# How a nanobody reads a helical face of a nucleotidyltransferase domain

## The starting interface

The target was a polymerase nucleotidyl transferase domain-containing protein from Burkholderiaceae, and the binder was a nanobody of 116 residues. Every structure and every binding outcome described here was computed, not measured in the laboratory. Residues are numbered sequentially along each chain, not by an antibody scheme.

Target sequence: MRPSEALARHRVEVLRILDAAGVQSVRVFGSVARGEDTEESDLDLWIDAPPGFTLLDLGRLIADLKELLGVPVDIGTGFRTQRIADDVARDAKPLRVWLASMADGEGNAT

Starting nanobody: EVKLVESGGGLVQPGGSLRLSCAASGSISRFVILGWYRQTPGKQRDLVADIFRSGSAFYGDSVKGRFTISRDNTKNTVYLQMNSLKPEDTAVYYCYGKNSGGDDYWGQGTQVTVSS

Co-folded model of the target and the binder:
Amino acid sequence: MRPSEALARHRVEVLRILDAAGVQSVRVFGSVARGEDTEESDLDLWIDAPPGFTLLDLGRLIADLKELLGVPVDIGTGFRTQRIADDVARDAKPLRVWLASMADGEGNAT
Amino acid sequence: EVKLVESGGGLVQPGGSLRLSCAASGSISRFVILGWYRQTPGKQRDLVADIFRSGSAFYGDSVKGRFTISRDNTKNTVYLQMNSLKPEDTAVYYCYGKNSGGDDYWGQGTQVTVSS
């Protein structure tokens, strides 16, 4: 299953996992954001880490999403990835906007 | 085959507390989401709380701050501690699980009645 399909299928649960982690600002980038993902693609997310968010919290979030979606998940934050931050600025879409476009079918012929 | 069985429901006065338990016949580690839903007659089941494998939890707005979900992997049990109960909390409470394959599992339900 492509990451985009898994994400759309589990949109409610994904948002609940993010809320449980205290993460409010999430963007999708990479092949999913470009509409180019394959069954071999990762789900690439960028978050603004909330206050007190640790690497352990990040690891838990990645694990919960990977278990739910059944696809590889990679999450960038401002702490680790200056080079990826430039790519995120070019491609990234707010996850909630992306999910809404998939539910409405506006970004994709259904 | 995994079965989910609820217990701990009953009649309680407003402001009281109850603790619900949900026992699984197999390992709860196979579930990526465990949780509680509730239903009043003629309405859809509403989410009360989810707990994820990591231990992170999500709560419905109407119960946030009053209810606490927890899990004990060694006992294959998930709990819902319900405090400061209100008449609006009256419902049948269902244990819920979702496995890694996306299959949903439901318990039989336990009645909680909050009566002034």
């Amino acid at each position: 299953m492509r990451p985009s399909e898994a994400l759309a299928r589990h949109r409610v649960e994904v948002l609940r996992i993010l809320d449980a982690a205290g993460v409010q600002s999430v963007r999708v980038f990479g092949s999913v954001a470009r509409g180019e993902d394959t069954e071999e693609s990762d789900l690439d997310l960028w978050i603004d880490a909330p206050p007190g968010f640790t690497l352990l919290d990040l690891g838990r979030l990645i694990a919960d999403l990977k278990e739910l979606l059944g696809v590889p998940v990679d999450i960038g934050t401002g702490f680790r990835t200056q080079r990826i931050a430039d790519d995120v600025a070019r491609d990234a879409k707010p996850l909630r906007v992306w999910l809404a476009s998939m539910a409405d079918g506006e970004g994709n012929a259904t | 085959e995994v079965k989910l069985v609820e217990s701990g429901g009953g009649l309680v006065q407003p402001g009281g507390s109850l603790r619900l338990s949900c026992a699984a016949s197999g390992s709860i580690s196979r579930f990526v989401i465990l949780g509680w839903y509730r239903q009043t007659p003629g309405k859809q089941r509403d989410l009360v709380a989810d707990i994820f494998r990591s231990g992170s939890a999500f709560y419905g707005d109407s119960v946030k701050g009053r209810f606490t979900i927890s899990r004990d992997n060694t006992k294959n049990t998930v709990y819902l501690q319900m405090n400061s109960l209100k008449p609006e909390d009256t419902a049948v409470y269902y244990c819920y699980g979702k496995n890694s394959g996306g299959d949903d599992y439901w318990g039989q339900g336990t009645q909680v009645t909050v009566s002034s």

The nanobody sat on a helical surface of the target. Its CDR2 did much of the work: binder Phe52 packed on target Arg16, Ile17 and Ala20, and binder Phe58 on target Arg16 and Asp19. Binder Asp50 formed a salt bridge with target Arg16, and binder Arg53 formed one with target Glu67. Binder Ser54 packed on target Arg60 and hydrogen-bonded to target Asp64. From CDR1, binder Val32 rested on target Glu67 and Leu68, and binder Ile33 on target Glu13. Binder Lys98, in CDR3, paired with target Glu13. Two framework residues, Tyr37 and Leu47, touched target Arg16.

## The far edge of CDR2

The first mutant carried A57W/F58T, two adjacent CDR2 substitutions. Its predicted affinity was much lower, and the incumbent stayed. Phe58 had packed on target Arg16 and Asp19, while Ala57 had made only slight contact with target Ala20. The model found no reliable placement for the mutant. Threonine probably offers too little surface to replace the aromatic ring, though the tryptophan may share the blame.

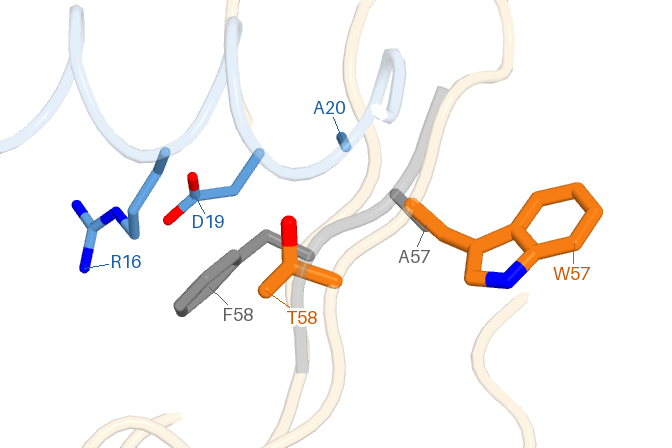
Close-up of A57W and F58T beside target Arg16, Asp19 and Ala20, with old side chains gray, new ones orange and target residues blue. Only one of the repeated predictions is pictured each time, with dashes for its possible hydrogen bonds; the text follows the consensus of the predictions, so the two can differ.

The next mutant paired F58L with G101F in CDR3. It was predicted to bind far more weakly, so neither substitution was kept. Binder Gly101 had only grazed target Arg9, whereas Phe58 held its packing on Arg16 and Asp19. No trustworthy pose emerged. Leucine is greasy but not aromatic, which may matter beside an arginine; the bulk added at 101 cannot be ruled out as a cause.

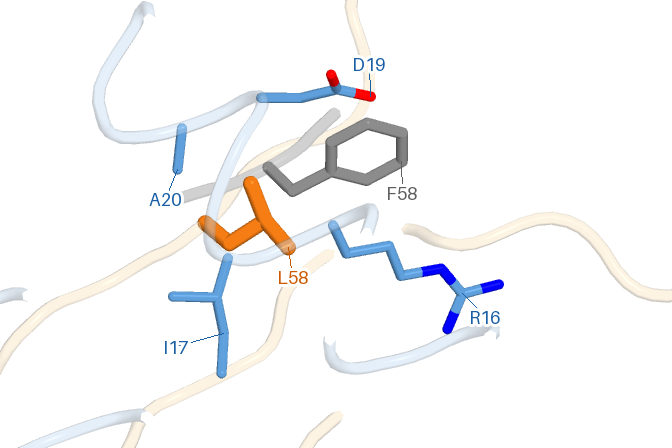
Close-up of F58L with target Arg16, Ile17, Asp19 and Ala20.

## The centre of CDR2 and its CDR1 neighbour

I33L/F52V changed one residue in CDR1 and one in CDR2. Predicted binding was greatly reduced, and the incumbent was retained. Ile33 had packed on target Glu13, and Phe52 on target Arg16, Ile17 and Ala20; the mutant's own contacts could not be read with confidence. Valine is much smaller than phenylalanine and probably covered less of that surface, but the pair was not separated.

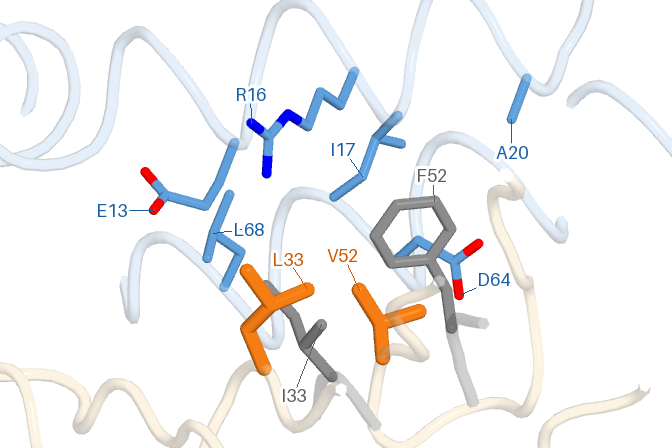
Close-up of I33L and F52V with target Glu13, Arg16, Ile17, Ala20, Asp64 and Leu68.

F52N/R53N placed two asparagines side by side in CDR2. The mutant scored far below the incumbent in predicted binding and was dropped. At stake were Phe52's packing and Arg53's salt bridge with target Glu67, and the modelled complex was too uncertain to show what replaced them. Asparagine supplies neither an aromatic ring nor a positive charge, a plausible reason for the loss.

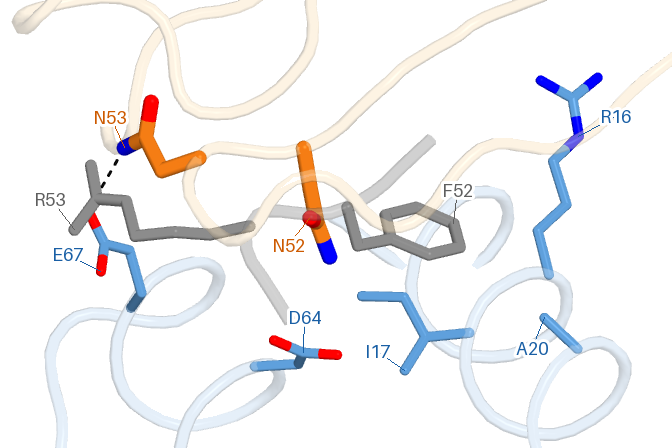
Close-up of F52N and R53N with target Arg16, Ile17, Ala20, Asp64 and Glu67.

## Charged and polar contacts

K98R, a single CDR3 substitution, swapped one positive side chain for another. Predicted affinity decreased, and lysine stayed. Lys98 had packed on target Glu13 and formed a salt bridge with it; the arginine version gave no dependable pose. Since the charge was preserved, charge alone does not explain the result.

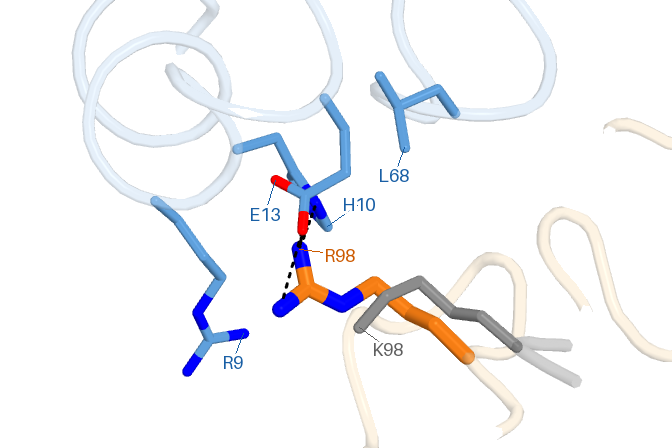
Close-up of K98R with target Arg9, His10, Glu13 and Leu68.

S54L/F58A altered two CDR2 contacts at once. The mutant was predicted to bind much more weakly, and the incumbent stood. Ser54 had packed on target Arg60 and hydrogen-bonded to target Asp64 through both backbone and side chain, while Phe58 covered Arg16 and Asp19. The new arrangement was not resolved reliably. Leucine's side chain cannot hydrogen-bond and alanine has little surface, so either change could have hurt.

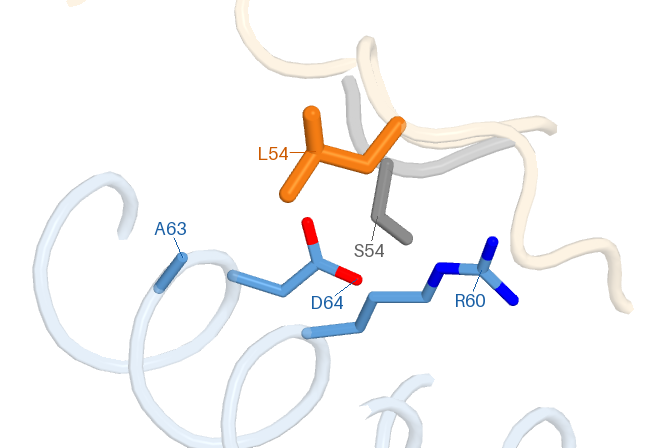
Close-up of S54L, laid onto the earlier design's pose, with target Arg60, Ala63 and Asp64.

D50E/S100T made two conservative changes, in CDR2 and CDR3. Predicted binding was essentially unchanged, and the incumbent was kept. Glu50 preserved the salt bridge with target Arg16 but brought its negative charge near target Glu13. Thr100 held no lasting contact, where Ser100 had only brushed target Glu67, and Lys98 lost its contacts with Glu13. The retained salt bridge may have offset those losses.

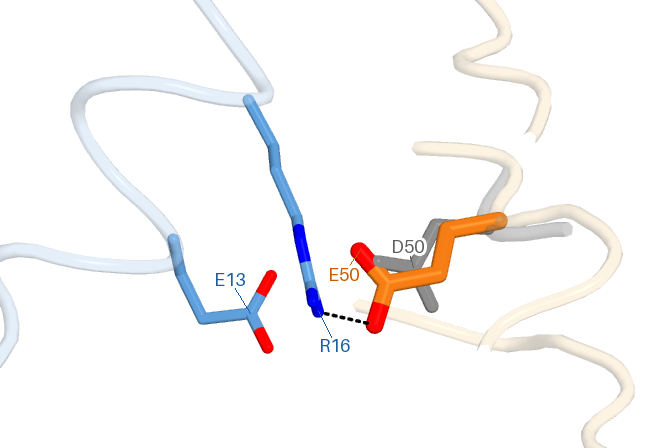
Close-up of D50E with target Glu13 and Arg16.

## Aromatic residues and the base of CDR3

F58Y/Y96R joined a CDR2 substitution to one in CDR3. Predicted affinity increased, and this mutant became the incumbent. Tyr58 kept the packing on target Arg16 and Asp19. Tyr96 had made no steady contact, whereas Arg96 formed a salt bridge with target Glu13, despite lying near the like-charged target Arg16. The new charge pairing is a likely contributor, but the two substitutions were not tested apart.

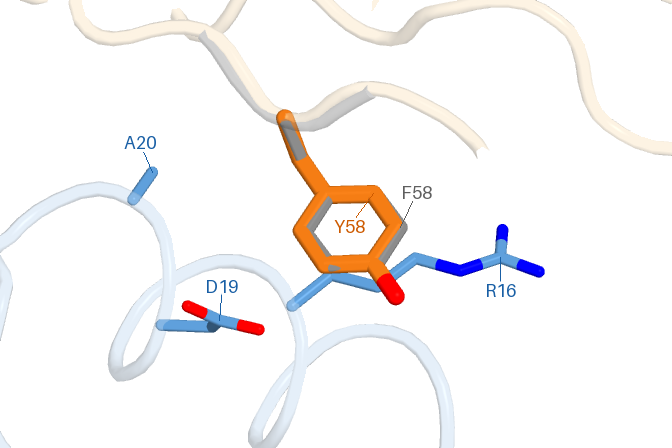
Close-up of F58Y with target Arg16, Asp19 and Ala20.

Y58L then changed that CDR2 position alone. The mutant was predicted to bind far more weakly, so Tyr58 remained. Its packing on target Arg16 and Asp19 was the contact at risk, and no confident replacement was modelled. With nothing else altered, the loss points to a need for an aromatic side chain here.

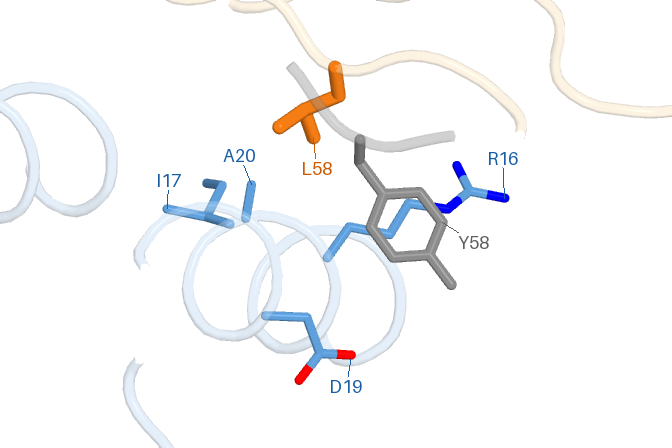
Close-up of Y58L with target Arg16, Ile17, Asp19 and Ala20.

F52D was also a lone CDR2 substitution. Predicted affinity fell steeply, and Phe52 stayed. The phenylalanine had packed on target Arg16, Ile17 and Ala20; the aspartate mutant had no pose worth interpreting. A small charged group is poorly suited to Ile17 and Ala20, and an opposite charge near Arg16 evidently did not compensate.

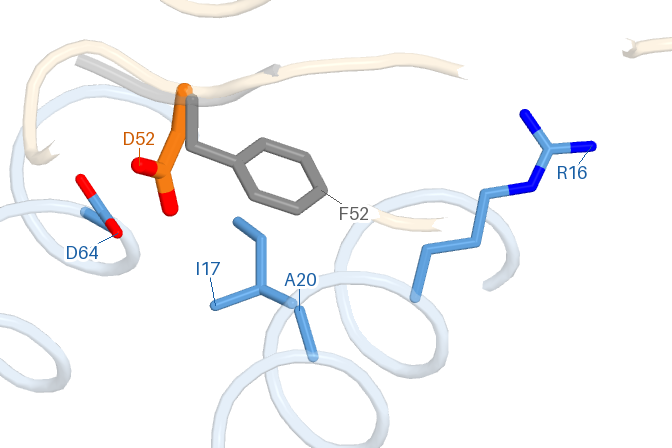
Close-up of F52D, laid onto the earlier design's pose, with target Arg16, Ile17, Ala20 and Asp64.

## CDR1 and the middle of CDR2

I33Y/G101V enlarged one residue in CDR1 and one in CDR3. The mutant fell far below the incumbent in predicted binding and was set aside. Ile33 had packed on target Glu13, and Gly101 had lightly touched target Arg9. The model could not place the mutant securely. Added bulk may have been the trouble, at either position or both.

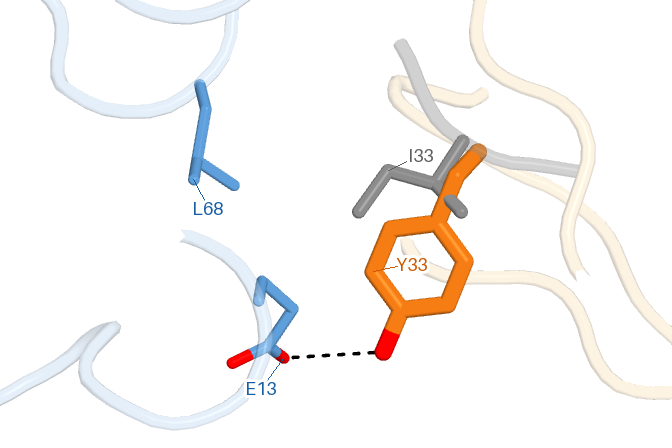
Close-up of I33Y with target Glu13 and Leu68.

R53S replaced a long, charged CDR2 side chain with a short polar one. Predicted binding was improved, and Ser53 was carried forward. Arg53 had packed on target Glu67 and formed a salt bridge with it; Ser53 made a hydrogen bond to the same residue, while binder Phe52 gained packing on target Asp64. Losing a salt bridge would not normally suggest a gain, and the contacts only partly account for it.

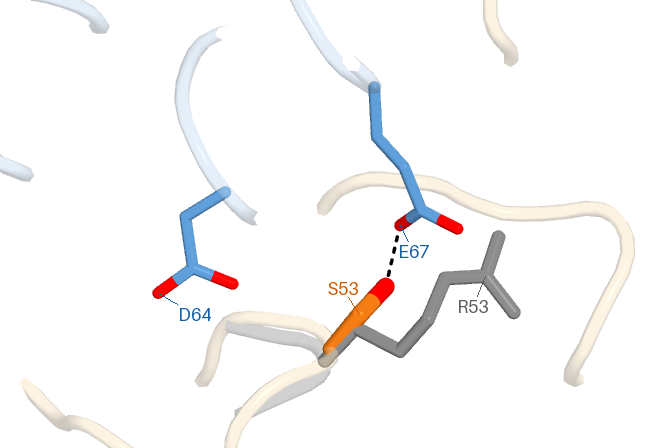
Close-up of R53S with target Asp64 and Glu67.

I33V trimmed the CDR1 side chain slightly. Predicted affinity was higher, and Val33 joined the incumbent. It still packed on target Glu13. Elsewhere, Ser53 exchanged its hydrogen bond to target Glu67 for packing there, and gained backbone and side-chain hydrogen bonds to target Asp64. Val32 lost its packing on Glu67, and Phe52 its packing on Ala20. The smaller side chain may have let the neighbouring loops settle differently.

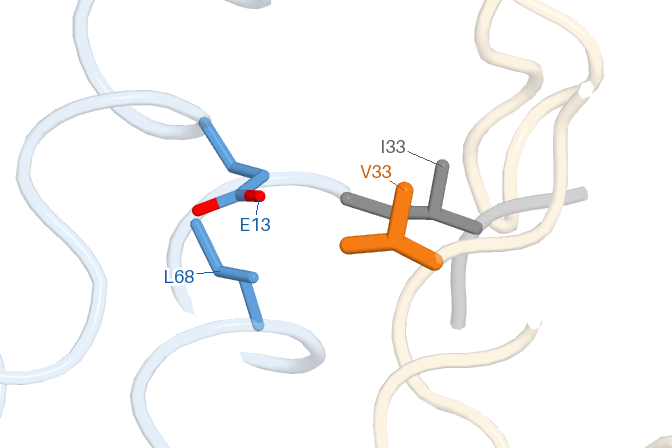
Close-up of I33V with target Glu13 and Leu68.

F52W/S53N changed adjacent CDR2 residues. The mutant was predicted to bind far more weakly, leaving the incumbent in place. Phe52 had been packing on target Arg16, Ile17 and Asp64, and Ser53 had been contacting Asp64 and Glu67. None of the mutant's contacts could be assigned confidently. Tryptophan is aromatic but larger, so size may be limiting at 52, although Asn53 clouds that reading.

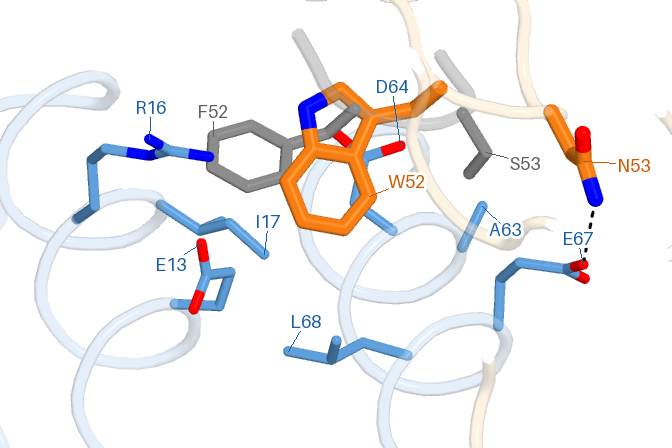
Close-up of F52W and S53N with target Glu13, Arg16, Ile17, Ala63, Asp64, Glu67 and Leu68.

## CDR3 with its CDR1 and CDR2 partners

F52G/R96L removed a ring from CDR2 and a charge from CDR3. Predicted binding was drastically reduced, and both original residues stayed. Phe52's packing and Arg96's salt bridge with target Glu13 were both exposed to the change, and the modelled pose was unreliable. Glycine has no side chain to pack and leucine no charge to pair, so either loss could contribute.

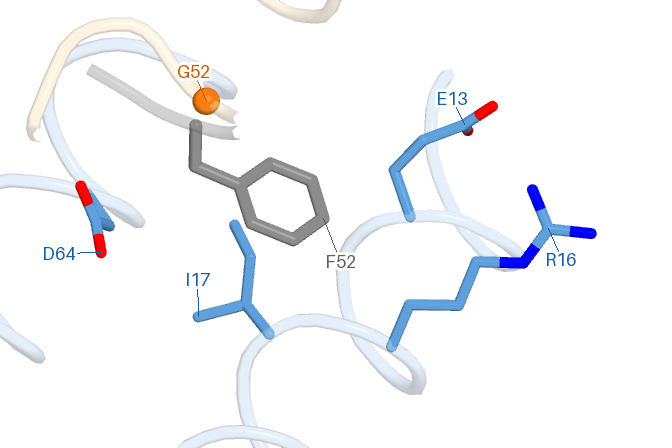
Close-up of F52G, laid onto the earlier design's pose, with target Glu13, Arg16, Ile17 and Asp64.

V32P/K98R combined a CDR1 substitution with one in CDR3. The mutant scored above the incumbent in predicted affinity and replaced it. Pro32 packed on target Glu67 as well as Leu68, where Val32 had touched only Leu68. Arg98 kept all of Lys98's contacts: packing on target His10 and Glu13, the salt bridge with Glu13, and side-chain hydrogen bonds to His10 and the backbone of Arg9. Binder Gly101 gained a backbone hydrogen bond to Arg9, while Ser53 and Ser56 lost hydrogen bonds to Asp64. The wider proline contact may have helped, but the pair was not separated.

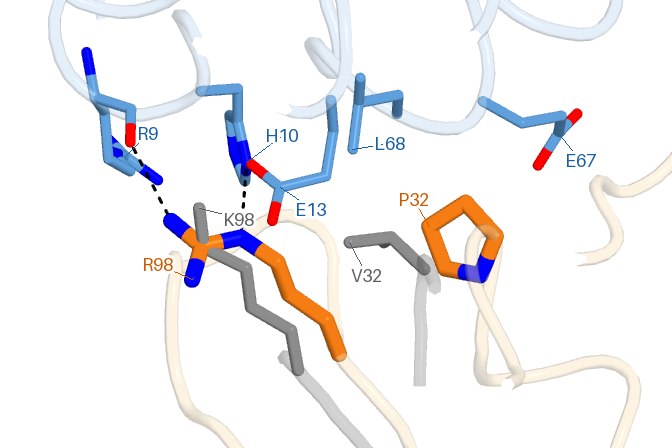
Close-up of V32P and K98R with target Arg9, His10, Glu13, Glu67 and Leu68.

That last mutant was the overall best, with predicted affinity far higher than the starting design's. It carried V32P/I33V/R53S/F58Y/Y96R/K98R.

Final nanobody: EVKLVESGGGLVQPGGSLRLSCAASGSISRFPVLGWYRQTPGKQRDLVADIFSSGSAYYGDSVKGRFTISRDNTKNTVYLQMNSLKPEDTAVYYCRGRNSGGDDYWGQGTQVTVSS

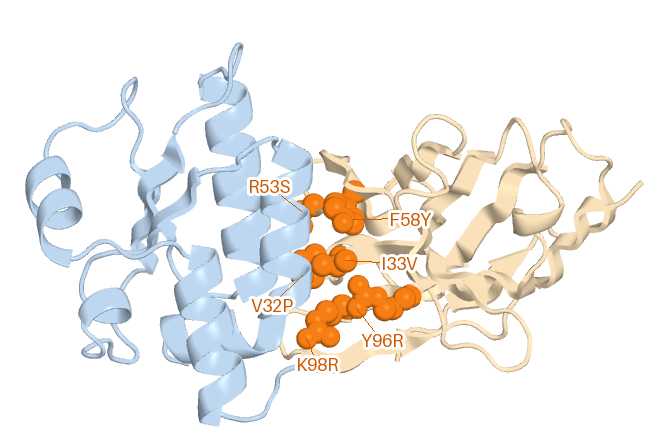
The whole final complex, with the target pale blue, the binder pale orange and the side chains that differ from the start shown as orange spheres.

## What this target wants from a binder

The predictions favor aromatic residues at binder positions 52 and 58, facing target Arg16 and its neighbours. At 58, phenylalanine and tyrosine both served, while Y58L alone was costly. At 52, phenylalanine was never bettered; F52D failed by itself, whereas valine, asparagine, tryptophan and glycine failed only in company.

Target Glu13 appears to favor positive charge from CDR3. Arg96 fits that pattern, though its effect was never isolated. Position 98 depends on context: arginine was unfavorable alone in the starting design but acceptable later, alongside Pro32. An acidic residue at 50 suits target Arg16, with aspartate and glutamate looking similar.

Compact side chains look best at 33, where valine improved on isoleucine, and at 53, where serine improved on arginine. Keeping Ser54, which hydrogen-bonds to target Asp64, and the small Gly101 is prudent, but the evidence against replacing them comes only from paired substitutions. The clearest things to avoid are losing the aromatic ring at 58 and putting a negative charge at 52.